# A minibinder against a cellobiose phosphotransferase IIB component

The surface covered by the binder combined exposed hydrophobic side chains with several arginines and lysines, spread over the helices and adjoining loops of the target, a cellobiose phosphotransferase system IIB component from Bacillota. No design was made or assayed, so all structures and effects on binding are computational predictions.

Target sequence: MLKIVICCGAGMSSSFLAQRLQREVEKRGLQDEINVDFYPLEAAGVANAKEKLENYDVAMCCPHLKIEVNQISKMFPDLKCALYIMPPKMYGTLYFDEVIQDAKDVKEAFDKTHMIPFHFPGEENPLMIRRCEAYRNRHQHKYD

Starting binder sequence: QNFDDDFVVEDVDYEAEKKGGKYIGTVIRRAPASVFQNPFDRQVVIDMAKDIAKAVIYSEAGNGYINFGNFEPVIEQISDEILRVSLIEQ

Folding the sequences together gives this model.
Amino acid sequence: MLKIVICCGAGMSSSFLAQRLQREVEKRGLQDEINVDFYPLEAAGVANAKEKLENYDVAMCCPHLKIEVNQISKMFPDLKCALYIMPPKMYGTLYFDEVIQDAKDVKEAFDKTHMIPFHFPGEENPLMIRRCEAYRNRHQHKYD
Amino acid sequence: QNFDDDFVVEDVDYEAEKKGGKYIGTVIRRAPASVFQNPFDRQVVIDMAKDIAKAVIYSEAGNGYINFGNFEPVIEQISDEILRVSLIEQ
Repeated sequence: MLKIVICCGAGMSSSFLAQRLQREVEKRGLQDEINVDFYPLEAAGVANAKEKLENYDVAMCCPHLKIEVNQISKMFPDLKCALYIMPPKMYGTLYFDEVIQDAKDVKEAFDKTHMIPFHFPGEENPLMIRRCEAYRNRHQHKYD
Repeated sequence: QNFDDDFVVEDVDYEAEKKGGKYIGTVIRRAPASVFQNPFDRQVVIDMAKDIAKAVIYSEAGNGYINFGNFEPVIEQISDEILRVSLIEQ
């Protein structure tokens, strides 16, 4: 079971995005393999983040939360959940296959490196990265 | 329904600039017209675009603190399939 938490703001749209992903998990019959939950990190603040986030394998964070992610990384350098800032284009398009593949690849690489916050090679500043594809598919132009 | 909800954004473009000491972040969202005709779906696209605008403003500012309470959102329906969302520092 891969446990994913979408970390975003407090708005109704943020929880809606996590619900859409979880509905797609269920429609594909993947509920024994993948769970997608929501955590309003911006509103909840960083002080409680470790206890909440360590229930999950990967936190897929909205790109405007770079400051909060960096604060969590400094406060909890031994955090057992991968912290991953989605490229803005990935966040904005939210293609199921690409988001889930990134989450899988992030978890696999995090278990080997324990890099906090996590980034793929060459993506040290995720806000400069302009892909909606998963990192492994970054050279494909499947989505225009 | 792509992704089974009709809520599919086909493209996202964004830029930020600093003009006269003030930041502007602009996001262009492209989606099927039915997305923008549904008020709930349209608001979700606007909220996501505001998040992206904040992100690219942070990228332009580097590690500086930004108080987004000082920004005014401007939402413009450019065509049936194109929405422009800007955050403009006042």

In the starting model, the binder's N-terminal loop lay against target Arg20 and Phe96, and its first two strands reached the region around target Lys89 and Gly92. Its second helix ran from target Met12 past Tyr91 and His64 to Leu127. Every change described below was made in the binder, and each variant was compared with its parent, the best design up to that point.

## The N-terminal loop and the second helix

The first variant changed Phe3 to Tyr and Asp80 to Glu, both in loops, and predicted affinity increased. Tyr3 kept the contacts of phenylalanine with target Arg20, Leu21, Glu24 and Phe96 and added a hydrogen bond to the backbone of target Leu94. Position 80 had no lasting contact in either form, so the new hydroxyl was the likelier contributor, although it was not tested alone. This variant became the parent.

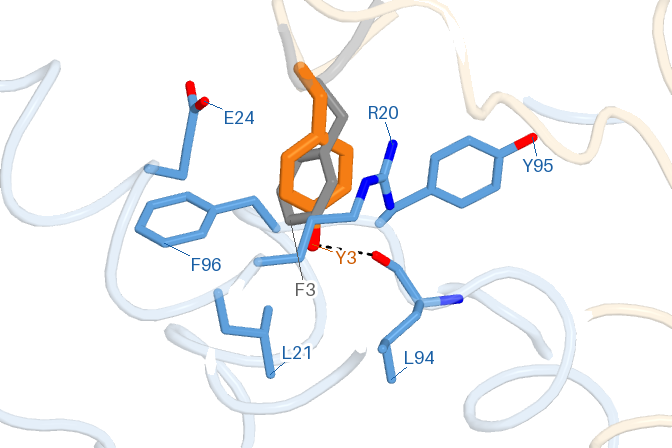
Phe3 to Tyr near target Arg20, Leu94 and Phe96, with the old side chain gray, the new one orange and target residues blue. Only one of the repeated predictions is pictured each time, with dashes for its possible hydrogen bonds; the discussion ignores those that don't recur across predictions.

Returning Tyr3 to Phe, together with Asp51 to Met in the second helix and Gly62 to Glu in a loop, was expected to reduce affinity greatly. Phe3 lost the bond to target Leu94 and the contacts with Arg20 and Glu24, while Glu62 lacked glycine's faint contact with target Lys66. Met51 still lay against target His64 and Tyr91 but gave up the hydrogen bond that aspartate had made to the tyrosine. The loss of this polar pairing may have contributed.

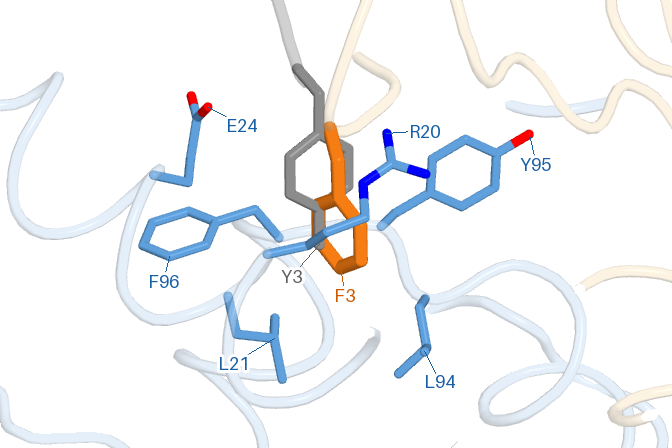
Tyr3 to Phe, shown with target Leu21, Leu94, Tyr95 and Phe96.

Predicted affinity decreased with Phe40 to Leu, Gln43 to Met and Lys54 to Gln, all in the second helix. Phe40 had rested on target Phe16, whereas Leu40 and Met43 both met target Met12, and Gln54 stayed beside target His64. Giving up an aromatic pairing was a plausible cost. Binder Tyr3 also lost its contacts with target Arg20, Glu24 and Leu94.

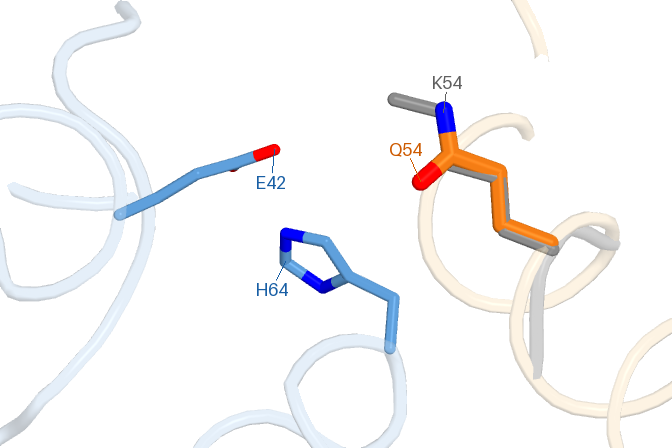
Lys54 to Gln beside target Glu42 and His64.

A variant combining Phe7 to Lys in the N-terminal loop with Asp51 to Lys and Ile52 to Leu in the helix was expected to hurt binding severely. Phe7 had contacted target Phe16 and Arg20, with a backbone hydrogen bond to the latter, and lysine held neither residue. Lys51 bonded to target Ser13 in place of Tyr91 and reached Cys8, while Leu52 kept the contacts with target Pro88 and Tyr91. The binder shifted, again losing the same Tyr3 contacts. A positive charge near Arg20 was probably a poor substitute for a ring.

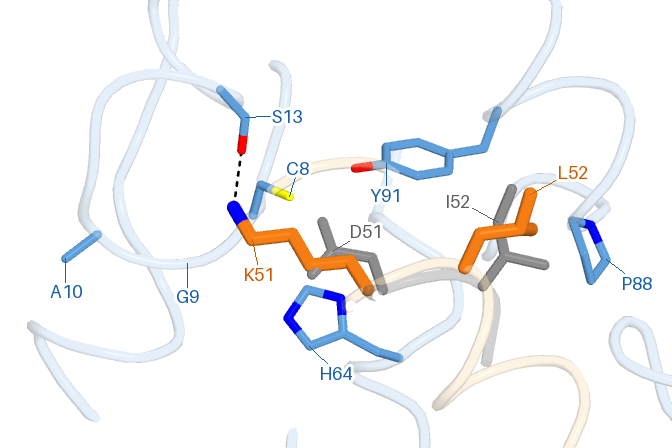
Asp51 to Lys and Ile52 to Leu among target Cys8, Ser13, His64, Pro88 and Tyr91.

## The strands and their neighbouring contacts

Changing Asn2 to Glu in the loop and Val12 to Glu in the first strand lowered predicted affinity sharply. Asn2 had touched target Tyr95 and Phe96 and bonded through its backbone to target Arg28, but Glu2 made no stable contact. Glu12 kept target Gly92 and lost Lys89, despite their opposite charges. This suggested that a compact nonpolar group suited the site better than a carboxylate.

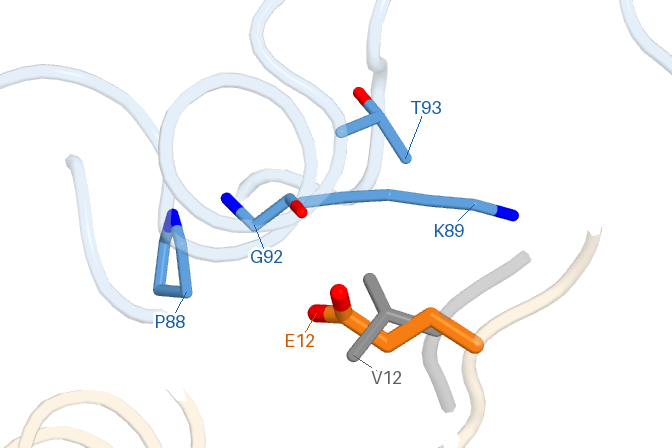
Val12 to Glu next to target Pro88, Lys89, Gly92 and Thr93.

Asp5 to Glu in the loop, paired with Arg29 to Met in the second strand, was expected to reduce affinity. Position 5 lost its salt bridge with target Arg20. Arg29 had lain against target Gly92 and hydrogen-bonded to its backbone, whereas methionine, which has no side-chain donor, only grazed it. A new bond from binder Tyr14 to the backbone of target Ile129 apparently did not compensate.

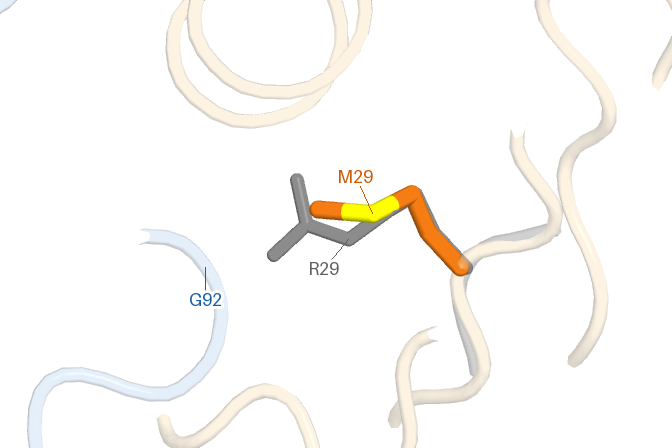
Arg29 to Met opposite target Gly92.

A large decrease in predicted affinity followed Phe7 to Met in the loop and Asp47 to Glu in the helix. Met7 kept target Phe16 and the backbone bond to Arg20 but no longer nestled against that arginine. Glu47 traded aspartate's contacts with target Ser13 for bonds to the backbone of Met12 and Ser13, and more of the binder leaned on Met12. Both replacements of Phe7 had now accompanied large losses, suggesting that its flat ring suited the surface between Phe16 and Arg20.

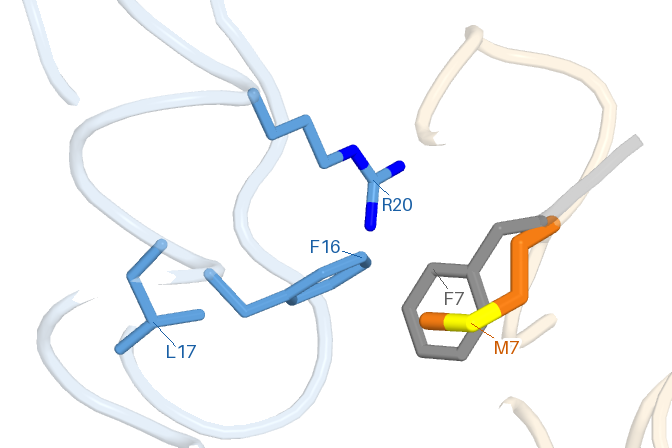
Phe7 to Met with target Phe16, Leu17 and Arg20.

## The end of the second helix and the first strand

Ser59 to Tyr and Glu60 to Gln, near the end of the helix, combined with Glu80 back to Asp in a loop, were expected to hurt binding. Tyrosine met target Leu127 just as serine had, and positions 60 and 80 stayed without lasting contacts. The contacts did not explain the result, though the larger side chain found no new partner.

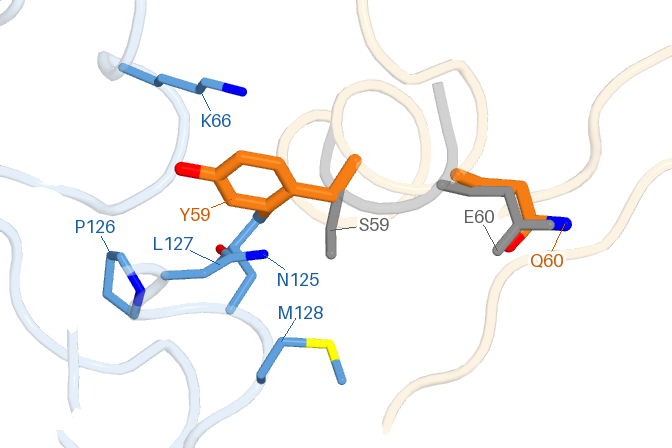
Ser59 to Tyr and Glu60 to Gln near target Lys66, Asn125, Leu127 and Met128.

With Tyr14 to Phe in the first strand, and Ala55 to Gly and Tyr58 to Trp in the helix, predicted affinity fell. Phe14 retained target Pro88 and Arg130 but lost Lys89, and Trp58 kept target Ile67. Gly55 only brushed target Pro63 and His64, where the alanine methyl had sat. Poorer packing and glycine's low helix propensity may have outweighed a new bond from binder Ser59 to target Asn125.

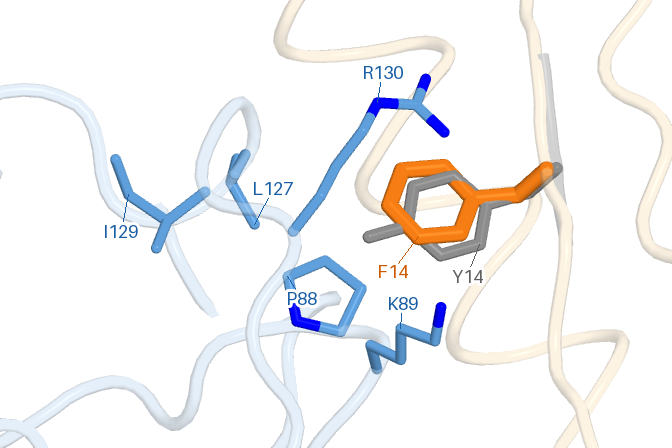
Tyr14 to Phe beside target Pro88, Lys89 and Arg130.

## Around target Arg20 and Gly92

Changing Asn2 to Thr, Asp4 to Arg and Asp5 to Pro in the N-terminal loop was expected to reduce affinity. Positions 2 and 4 lost their hold on the target, and Pro5 only skimmed target Arg23. The salt bridges from Asp4 to target Lys27 and from Asp5 to target Arg20 disappeared. Making the loop more positive probably weakened its match to this basic helix.

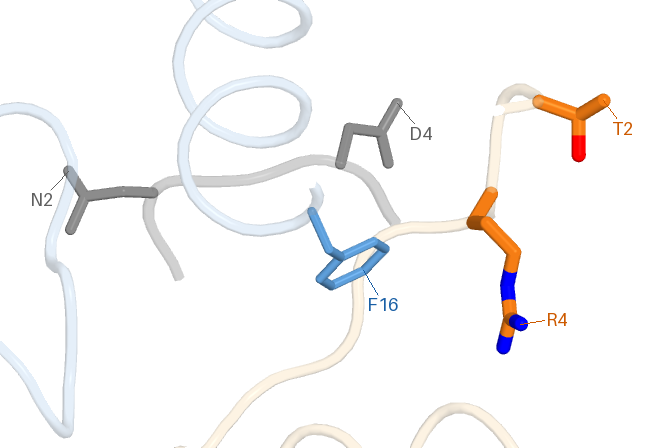
Asn2 to Thr and Asp4 to Arg near target Phe16, with the old binder superposed on the new pose.

Predicted affinity also declined for Asp5 to Glu in the loop, Val12 to Leu in the strand and Asp47 to Gln in the helix. Leu12 kept target Lys89 and Gly92 and additionally reached Thr93. However, Glu5 lost the salt bridge to target Arg20, and Gln47 lost the hydrogen bond to target Ser13. These polar losses may have mattered more than the extra hydrophobic contact.

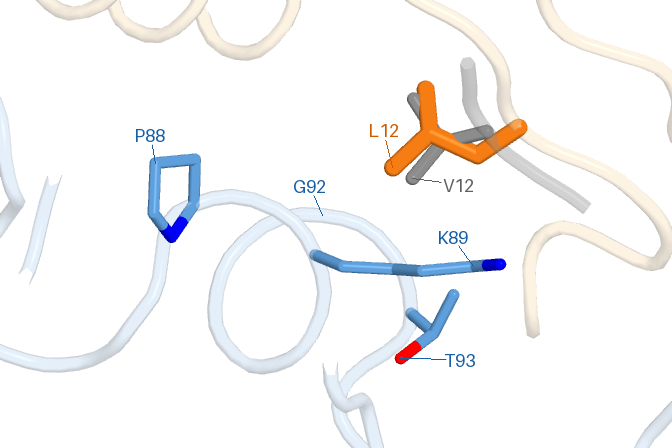
Val12 to Leu among target Pro88, Lys89, Gly92 and Thr93.

Arg29 to Tyr in the second strand, with Val56 to Ile and Ser59 to Ala in the helix, was expected to enhance affinity. Unlike methionine, Tyr29 preserved both the close contact with target Gly92 and the bond to its backbone. Ala59 offered target Leu127 a small nonpolar surface, while position 56 remained without a steady partner. The first strand gained hydrogen bonds to target Lys89 from binder Val12 and Tyr14, which may have anchored it better.

Binder Tyr3 lost its contacts with target Arg20, Glu24 and Leu94 here too. That loss, seen in most of the weaker variants, therefore could not by itself mark a poor design. All three changes passed into the new parent.

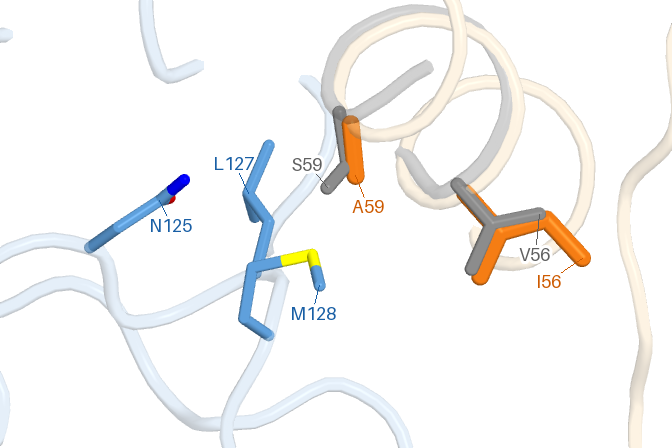
Ser59 to Ala and Val56 to Ile near target Asn125, Leu127 and Met128.

## Around target Phe16, Tyr91 and Ser13

Predicted affinity rose with Asp4 to Ser in the loop, Asp41 to Leu in the helix and Glu72 to Lys in the third strand. None of these positions had held the target in the parent. Ser4 now lay against target Arg20 and bonded to it through the backbone, Leu41 met target Phe16, and Lys72 stayed unengaged. Binder Tyr3 also reached Phe16, and binder Asp5 paired with target Lys27, although binder Asp6 lost a salt bridge to target Arg23. Fuller burial of Phe16 and a reseated loop were plausible causes, and this variant became the parent.

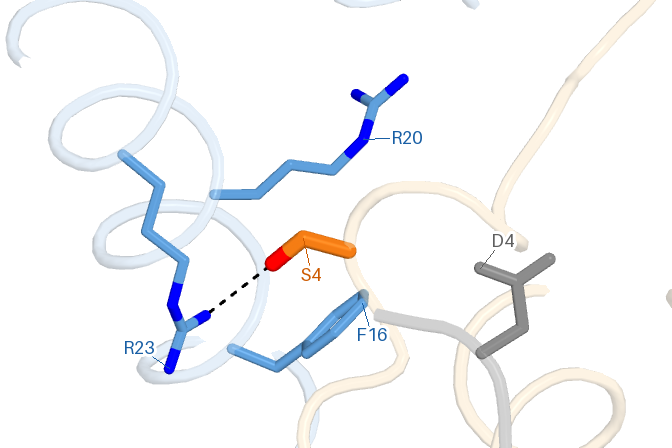
Asp4 to Ser with target Phe16, Arg20 and Arg23, the old binder overlaid on the new pose.

Tyr3 to Phe and Glu80 to Asp in the loops, with Glu10 to Lys in the first strand, left predicted affinity essentially unchanged. Either ring at position 3 contacted target Phe16, position 10 only grazed target Tyr95, and position 80 remained free. The hydroxyl thus seemed dispensable in this arrangement of the loop. The parent was retained.

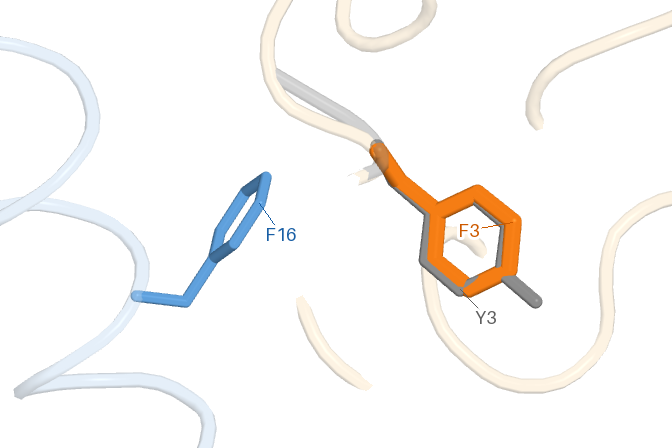
Tyr3 to Phe beside target Phe16.

The combination of Val12 to Arg and Glu15 to Lys in the first strand with Asp51 to Asn in the helix was expected to hurt binding. Asn51 kept aspartate's contacts, including the bond to target Tyr91, and position 15 had no firm contact before or after. Arg12 lost target Lys89 and Gly92, and the bonds from binder Asp11 and Tyr14 to Lys89 went too. A long cation beside that lysine probably unsettled the strand, although losing the charge at position 51 may also have counted.

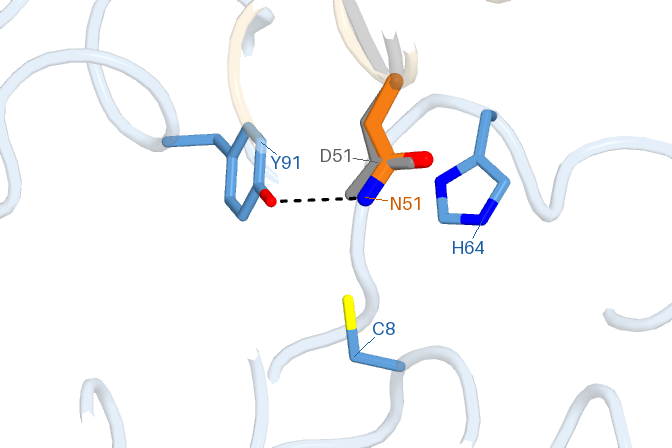
Asp51 to Asn with target Cys8, His64 and Tyr91.

Lengthening Asp5 to Glu in the loop and Asp47 to Glu in the helix had little effect on predicted affinity, and the parent stood. Glu5 kept the salt bridge to target Lys27, and Glu47 kept the bond to target Ser13. Either acid appeared adequate in this parent, which pointed to Met7, rather than Glu47, as the likelier cause of their earlier joint loss.

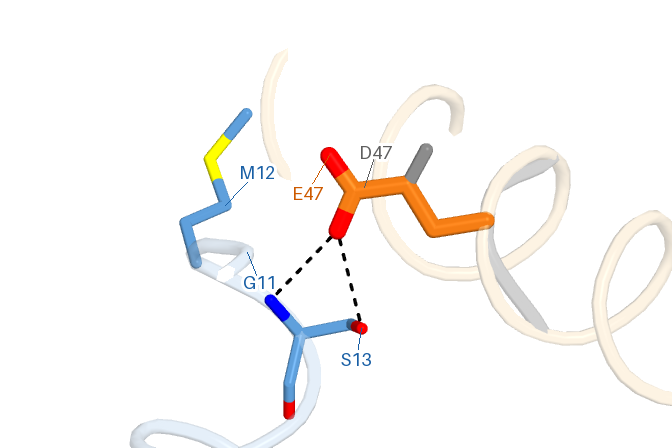
Asp47 to Glu next to target Gly11, Met12 and Ser13.

## The resulting interface

The best design carried Tyr3, Ser4, Tyr29, Leu41, Ile56, Ala59, Lys72 and Glu80. Its interface was modelled with confidence, and its predicted affinity was far higher than that of the starting binder.

Final binder sequence: QNYSDDFVVEDVDYEAEKKGGKYIGTVIYRAPASVFQNPFLRQVVIDMAKDIAKAIIYAEAGNGYINFGNFKPVIEQISEEILRVSLIEQ

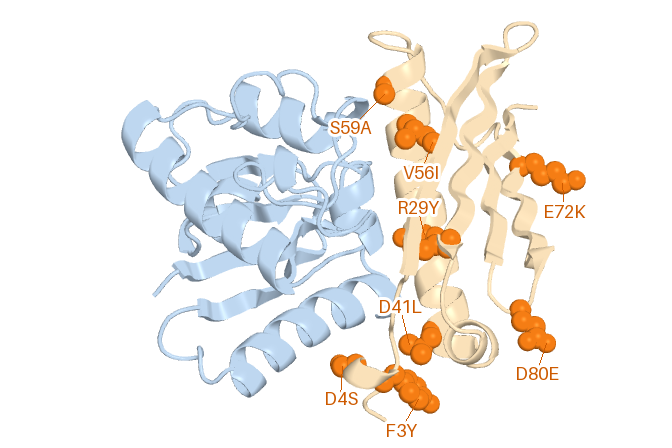
The final complex, with the target pale blue, the binder pale orange and side chains that differ from the start as orange spheres.

Because changes came in groups, the preferences at single positions remained inferences. The predictions favored a hydrophobic cluster around target Phe16, built from binder Phe7, Phe40, Leu41, Val44 and an aromatic residue at position 3. Around target Lys89 and Gly92, they favored a compact Val12, an acidic Asp11, Tyr14, and a residue at position 29 able to bond to the target backbone. Along the helix, they favored an acid at position 47 for target Ser13, aspartate at 51 for target Tyr91, and alanines at 55 and 59 against target Pro63 and Leu127. Binder Met48 and Ile52, both against target Tyr91, stayed hydrophobic throughout.

The N-terminal loop fared best with serine at position 4 and an acid at 5, facing the target's basic helix. The predictions argued against flexible replacements for Phe7, charged residues at position 12, removal of the carboxylate at 47 or 51, glycine at 55 and a bulky ring at 59.